# Minibinder design against a bacterial response regulator receiver protein

The target is a bacterial response regulator receiver protein.

Target sequence: MKTILFVEDEPTLQKTLSLALEQEGYTVKNALDGEIGLNLAKEIKPDLILLDLILPKMDGFEVLDELKKDDSTKSIPVIVLTNLESSQDIEKALVLGANTYLVKANYDLKEVIDKVKENIK

Starting binder sequence: MEEELVAELLERIEEALRTRDVEDLRRKLERAFVQFIWVLEFVAEDEEEYRRIRHEARRRRREARRANDRRSMRRFLRFLKSLLHRLQ

The predicted pose of the binder on its target:
Amino acid sequence: MKTILFVEDEPTLQKTLSLALEQEGYTVKNALDGEIGLNLAKEIKPDLILLDLILPKMDGFEVLDELKKDDSTKSIPVIVLTNLESSQDIEKALVLGANTYLVKANYDLKEVIDKVKENIK
Amino acid sequence: MEEELVAELLERIEEALRTRDVEDLRRKLERAFVQFIWVLEFVAEDEEEYRRIRHEARRRRREARRANDRRSMRRFLRFLKSLLHRLQ
């Protein structure tokens, strides 16, 4: 069974996407802020991380950077799932090592699930 | 479960409608819009209704973004609220 870590500070979005992913057979672990997300990634070593960049405490760029610097987590695929849509933000996330960048407003739930399937082993 | 998702979304829309700062309202509008589209997957009667409502909501979001004022954004949020009530 594959485990997805979803780092997102909006509880309804967490519940909605988690429910859809669970219906596809995934286990979902949730984090409401970047610090919790980073700690969970190291603890559970999920098969894929869904990461919002707009997070309280530790912003998502910092989380992404820390994940990709650490040998124990750098191989975990990271899909950025965020409302930041500037080319500058997109480029920065990709340079830091994100596998894919999804602007939430442009993707429906099924499309997000398809991207997860493409990136998870 | 679907009822819980709709109730939580209605609460977020009400919070946004009480917001006076335009920049903060815009941020809350974008969050509510994403939440609406994702919740719609669970509450629409069928795929045709889902696609029809999604198309209209996306169109109205673009109009509110272009106008970029408090009145237009509040009008969009009230539109989402009325849709959610009809979907119940």
């Amino acid at each position: 069974m594959k485990t997805i870590l979803f780092v997102e500070d909006e509880p309804t979005l967490q519940k909605t996407l988690s429910l859809a992913l669970e219906q596809e057979g995934y286990t979902v672990k949730n984090a409401l802020d970047g610090e919790i997300g980073l700690n969970l990634a190291k603890e559970i070593k999920p098969d894929l991380i869904l990461l919002d960049l707009i997070l309280p405490k530790m912003d998502g760029f910092e989380v992404l950077d820390e994940l990709k610097k650490d040998d124990s987590t750098k191989s975990i695929p990271v899909i950025v799932l965020t409302n930041l849509e500037s080319s500058q933000d997109i480029e920065k996330a990709l340079v830091l090592g994100a596998n894919t960048y999804l602007v939430k407003a442009n993707y429906d739930l099924k499309e997000v699930i398809d991207k997860v399937k493409e990136n998870i082993k | 479960m679907e009822e819980e998702l709709v109730a939580e979304l209605l609460e977020r829309i009400e919070e946004a409608l009480r917001t006076r700062d335009v920049e903060d309202l815009r941020r809350k509008l974008e969050r509510a819009f994403v939440q609406f589209i994702w919740v719609l997957e669970f509450v629409a009667e069928d795929e045709e209704e889902y696609r029809r409502i999604r198309h209209e909501a996306r169109r109205r979001r673009r109009e509110a973004r272009r106008a970029n004022d408090r009145r237009s954004m509040r009008r969009f949020l009230r539109f989402l609220k009325s849709l959610l009530h009809r979907l119940q």

All structures and changes in binding described here are computed predictions, not measurements.

1. Introduced into the parent (the best design so far, here the starting binder), R54K produces no net change in predicted binding. On the binder's third helix, lysine keeps the salt bridge that arginine makes with the target's D108, so either positive side chain appears to serve. The parent keeps R54.

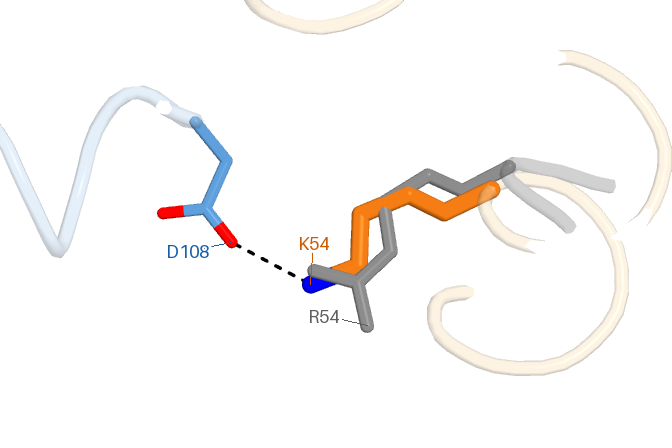
R54K beside the target's D108, with the old side chain in gray, the new one in orange and target residues in blue. Throughout, dashed lines are the polar contacts of just the one model drawn; the discussion ignores those that don't recur across predictions.

2. The E41L/R58A/R61H candidate is set against the parent, and its predicted binding is far inferior. On the second helix, leucine still touches the target's K110 but gives up glutamate's salt bridge to it and the contact with L109. On the third helix, both arginines give way to residues that lose their light contacts around the target's A105. No single swap can be blamed, and none is kept.

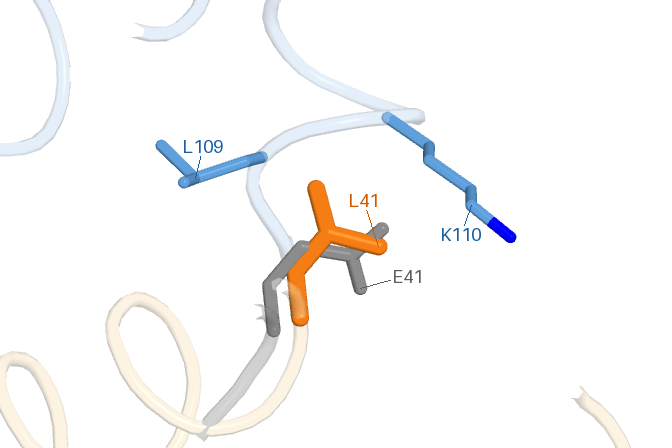
E41L with the target's L109 and K110.

3. Following L5F, E47Y and R54H, predicted affinity decreases sharply from the parent's. Phenylalanine on the first helix reaches the target's T16 as well as K15, but the third-helix swaps remove salt bridges to the target's K110 and D108. The lost charge pairs may outweigh the added packing, though the effects are not separated. The candidate is dropped.

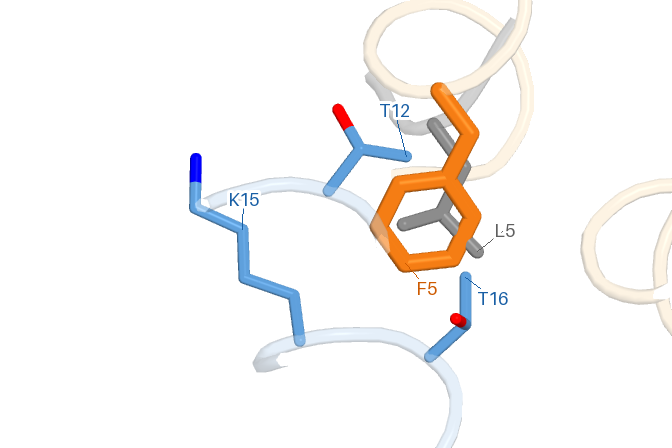
L5F with the target's T12, K15 and T16.

4. Versus the parent, the E41Q candidate is predicted to be an equally good binder. Glutamine stays against the target's L109 but loses the salt bridge and packing with K110. That charge pair therefore seems dispensable in this parent, which stays unchanged.

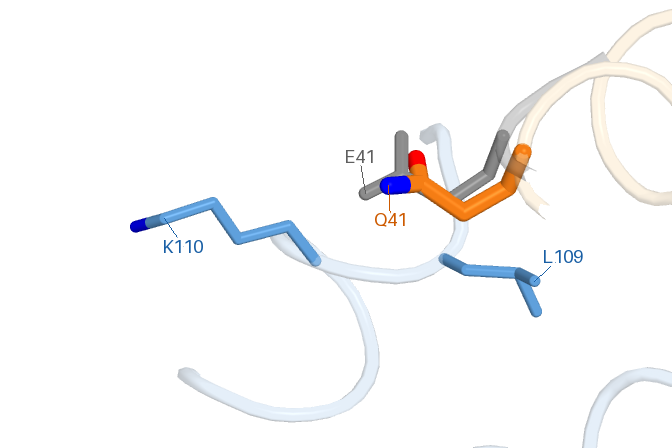
E41Q with the target's L109 and K110.

5. Introduced into the parent, R61K produces a loss in predicted binding. Both side chains only graze the target's A105. Elsewhere, the binder's F42 loses the target's A20 while its R31 gains a salt bridge to the target's D9. These contacts do not clearly explain the loss, and R61 stays.

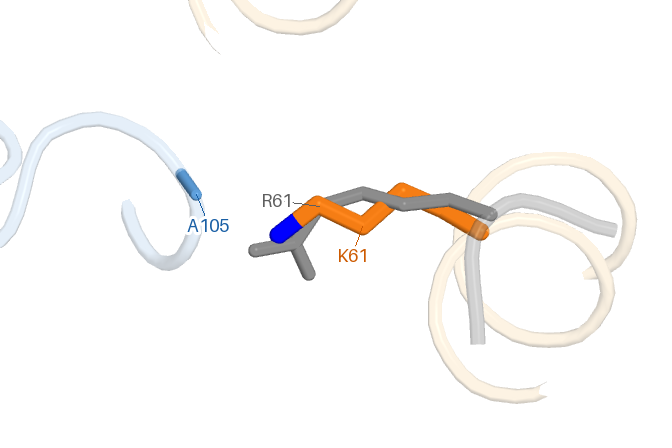
R61K near the target's A105.

6. The M1N/Q35K/W38M candidate is compared with the parent, and its predicted binding is far inferior. The model cannot place it reliably, so its contacts are unknown. In the parent, M1 at the chain's start touches the target's L19, and Q35 on the second helix lies against the target's T12 and L13. The binder's W38 nestles among the target's L13, L17, L81, K104, D108 and L109 and hydrogen bonds to the Y107 backbone. Losing that ring is a plausible cause, but it is not isolated here. All three swaps are discarded.

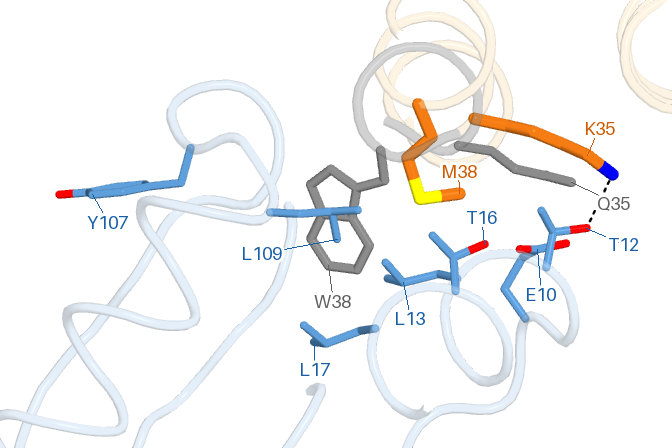
W38M and Q35K with the target's E10, T12, L13, T16, L17, Y107 and L109.

7. Following F33I, predicted affinity decreases relative to the parent. Phenylalanine on the second helix rests against the target's A105, while isoleucine makes no lasting contact. The shorter, branched side chain probably cannot span the gap, and F33 is retained.

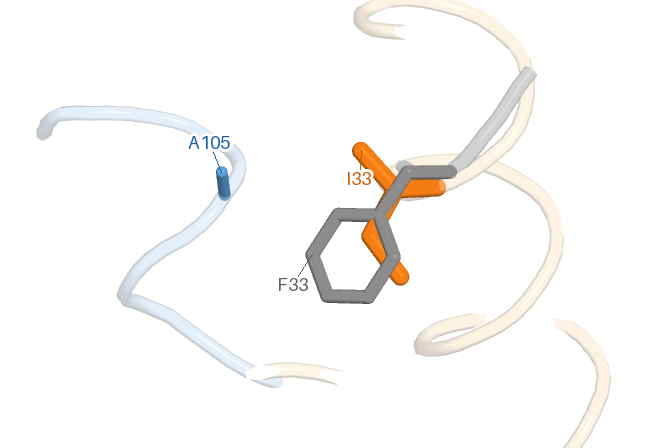
F33I near the target's A105.

8. Versus the parent, the W38F/R61F/R75A candidate is expected to bind about equally well. F38 holds the target's L13, D108 and L109 and adds T16, but loses L17, L81, K104 and the backbone hydrogen bond. F61 settles against the target's A105, and position 75 on the fourth helix stays out of contact. A smaller aromatic at 38 may be adequate, or F61 may compensate for it. The parent stands.

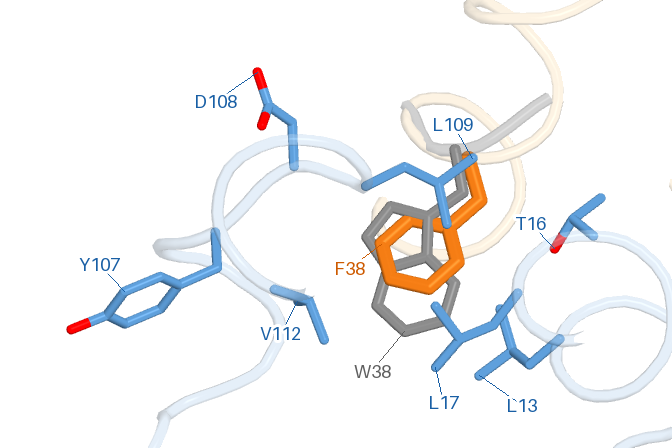
W38F with the target's L13, T16, L17, Y107, D108, L109 and V112.

9. Introduced into the parent, L5M leaves predicted binding about where it was. Methionine lies against the target's T16 where leucine touches K15. One flexible nonpolar side chain seems about as useful as another along this target helix, and L5 stays.

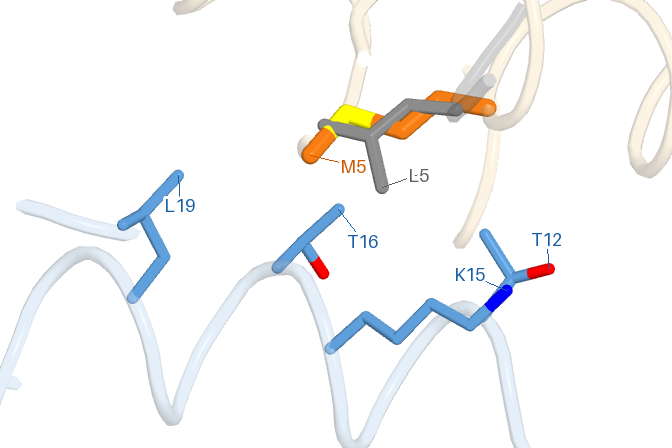
L5M with the target's T12, K15, T16 and L19.

10. The L5S/F33Y/F42Y candidate is set against the parent, and its computed binding is far inferior. Serine loses the target's K15 and only brushes T12 and T16, while Y33 keeps the contact with the target's A105. On the second helix, Y42 holds the target's T16, L19 and L109 but loses A20, and the binder's W38 loses the target's L81. Added polarity against largely nonpolar surfaces may be the cost, though no swap is isolated. None is kept.

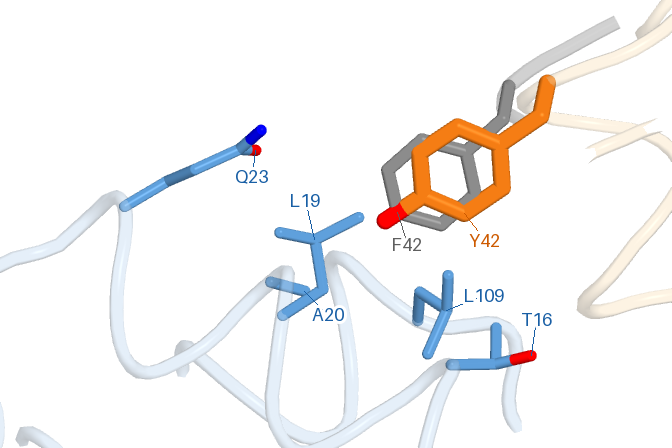
F42Y with the target's T16, L19, A20, Q23 and L109.

11. Following Q35L, predicted affinity increases over the parent's. Leucine touches the same target residues as glutamine, T12 and L13, and probably suits them better because it brings no polar amide against their nonpolar carbons. The binder's E41 also gains hydrogen bonds to the backbone of the target's L109 and K110, while its Y50 loses one to the target's D108. This candidate becomes the parent.

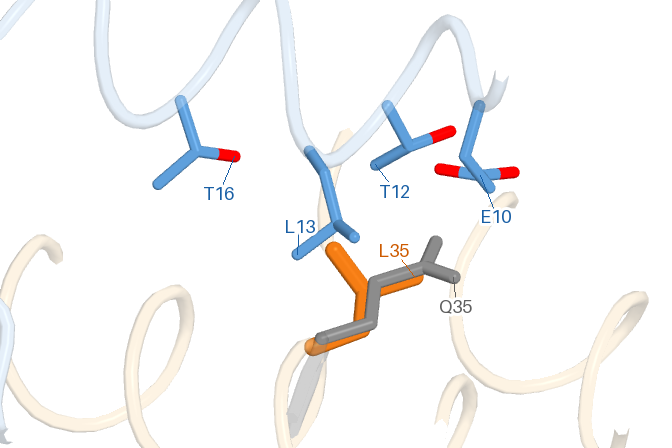
Q35L with the target's E10, T12, L13 and T16.

12. Versus the new parent, the F42D candidate is predicted to be the weaker binder. Phenylalanine here covers the target's L19, A20, Q23 and L109, and aspartate holds none of them. A short, charged side chain is likely a poor match for this mostly hydrophobic patch. F42 stays.

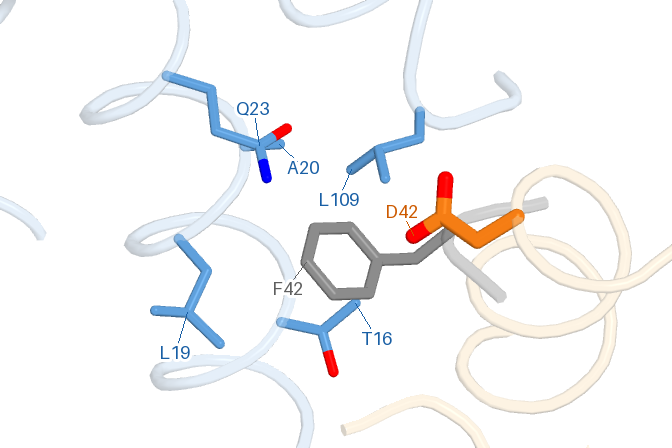
F42D with the target's T16, L19, A20, Q23 and L109.

13. Introduced into the parent, W38M produces a large loss in predicted binding. Methionine keeps only the target's L13 and L109, giving up L17, L81, K104, D108 and the hydrogen bond to the Y107 backbone. Since the candidate carrying F38 holds level, the pocket seems to need a broad aromatic ring more than the hydrogen bond itself. W38 is retained.

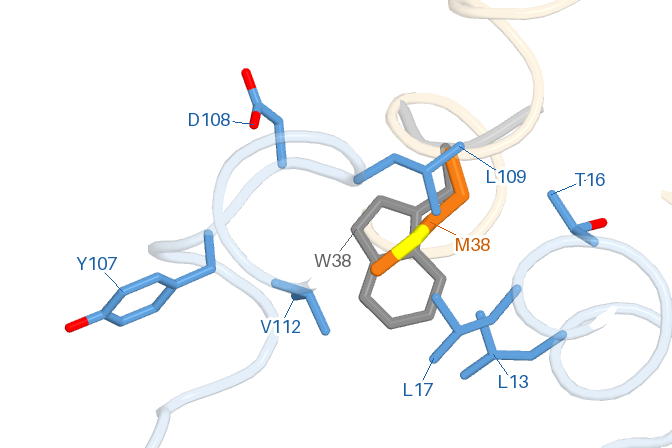
W38M with the target's L13, T16, L17, Y107, D108, L109 and V112.

14. The R58E candidate is set against the parent, and its predicted binding is inferior. In this parent, R58 hydrogen bonds to the backbone of the target's A105 and forms a salt bridge with D108. Glutamate makes neither contact, as might be expected of an acid facing a backbone carbonyl and another acid. The swap is dropped.

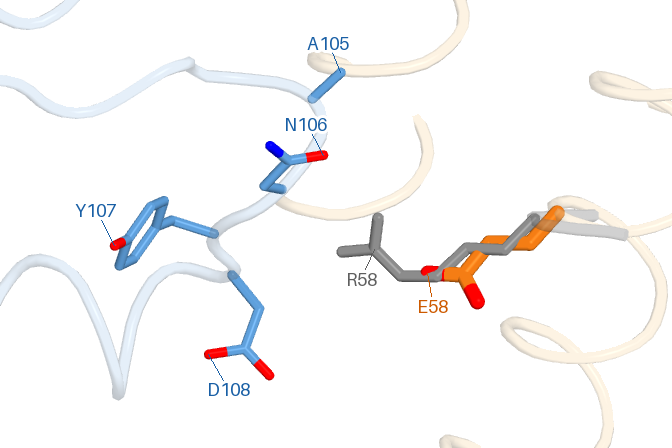
R58E with the target's A105, N106, Y107 and D108.

15. Following T19V, L35T and V39L, predicted affinity increases relative to the parent. The binder's position 19 lies in a loop and stays clear of the target. T35 keeps the contacts with the target's T12 and L13, and L39 on the second helix sits firmly against the target's T16, which valine only skims. The binder's W38 also reaches the target's V112, and its E41 regains the salt bridge to the target's K110. Fuller packing may explain the gain, but no swap can be credited alone. All three pass into the new parent.

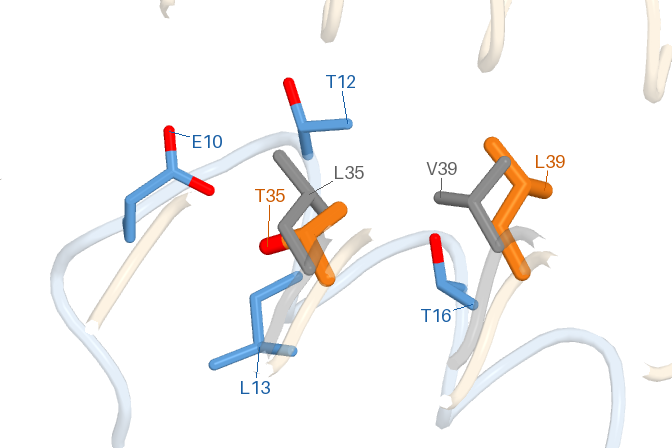
L35T and V39L with the target's E10, T12, L13 and T16.

16. Versus this parent, the F33M candidate is expected to be the weaker binder. Methionine fails to hold the target's A105, and the binder's R58 loses its hydrogen bond to that residue's backbone. Length and hydrophobicity apparently do not substitute for a rigid ring. F33 stays.

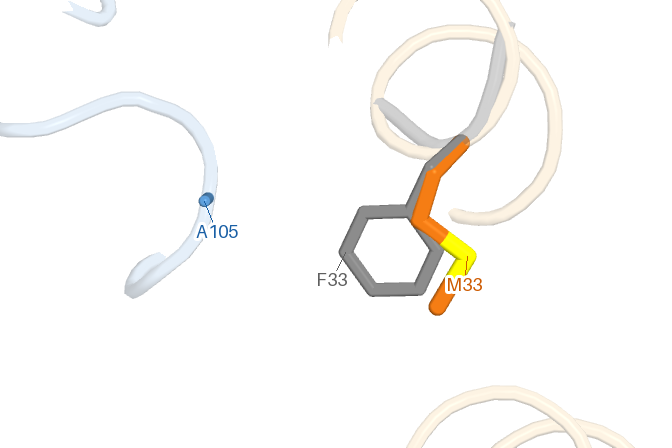
F33M near the target's A105.

17. Introduced into the parent, F33A produces a loss in computed binding. As with methionine, the contact with the target's A105 disappears along with the backbone hydrogen bond from the binder's R58. The ring may both cover A105 and help position the arginine. The parent is unchanged.

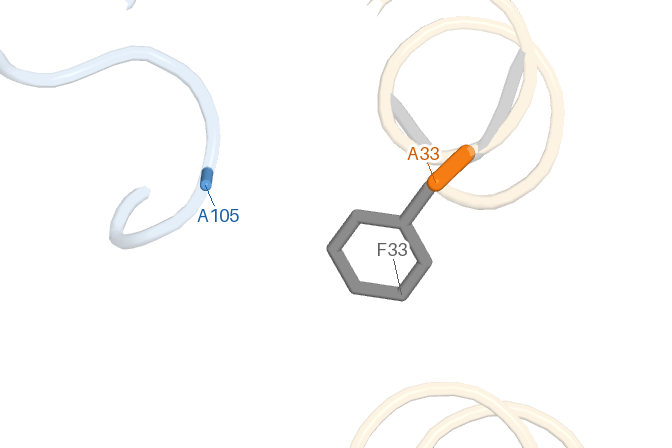
F33A near the target's A105.

18. The R58A candidate is compared with the parent, and its predicted binding is inferior. Alanine reaches neither the target's A105 backbone nor D108, and a new hydrogen bond from the binder's Y50 to that aspartate does not make up the difference. Since neutral and acidic replacements both lose ground, arginine's own contacts probably matter. R58 stays.

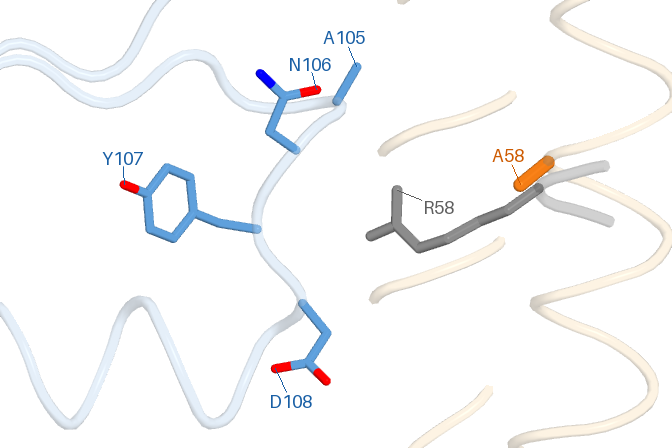
R58A with the target's A105, N106, Y107 and D108.

19. Following L5Q, F33Q and F42Y, predicted affinity falls far below the parent's. Q5 shifts from the target's K15 to T12, and Q33 loses the target's A105. Y42 keeps phenylalanine's contacts and adds a hydrogen bond to the target's Q23, but the binder's E8 loses its salt bridge to the target's K15 and its L39 leaves the target's T16. The missing ring at 33 probably contributes, given the single swaps there, while tyrosine's own effect remains unknown. The candidate is dropped.

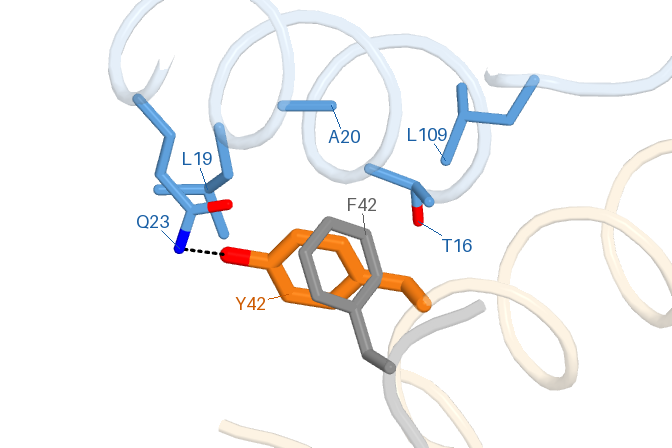
F42Y with the target's T16, L19, A20, Q23 and L109.

The best design overall is candidate 15, which differs from the start by T19V, Q35T and V39L. It is predicted to bind far better than the starting binder, with a confidently modelled interface.

Final binder sequence: MEEELVAELLERIEEALRVRDVEDLRRKLERAFVTFIWLLEFVAEDEEEYRRIRHEARRRRREARRANDRRSMRRFLRFLKSLLHRLQ

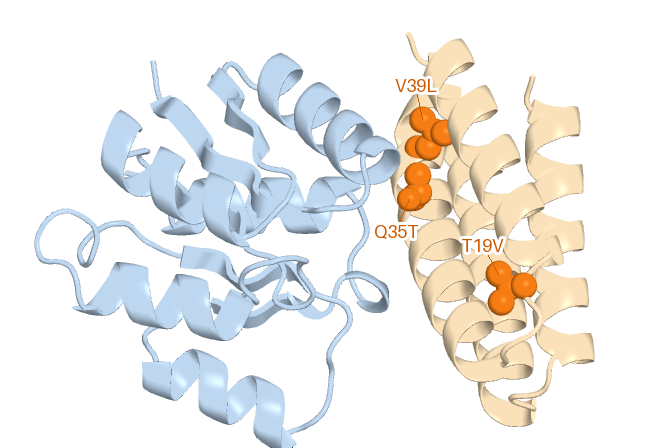
The final complex, with the target in pale blue, the binder in pale orange and the side chains that differ from the start as orange spheres.

The predictions favor a binder whose second helix lays a largely hydrophobic face against the target. Position 38 needs a large aromatic, with tryptophan the best supported, in the pocket around the target's L13, L17, L81 and L109. Phenylalanine is favored at 33, against the target's A105, and at 42, over the target's T16, L19, A20 and L109. Beside the target's T12 and L13, leucine at 35 is preferred to glutamine, and threonine serves in combination with valine at 19 and leucine at 39. The binder's V34 also meets the target's L13, though it is never varied.

Around this core, the predictions favor positive charge facing the target's D108: arginine at 58, and arginine or lysine at 54. Position 5 accepts leucine or methionine, and 41 accepts glutamate or glutamine. Salt bridges from the binder's E8, R31 and R65 to the target's K15, D9 and E85 line the edge but are not tested directly. The swaps to avoid are methionine at 38, nonaromatic residues at 33, aspartate at 42, glutamate or alanine at 58 and, for no clear reason, lysine at 61.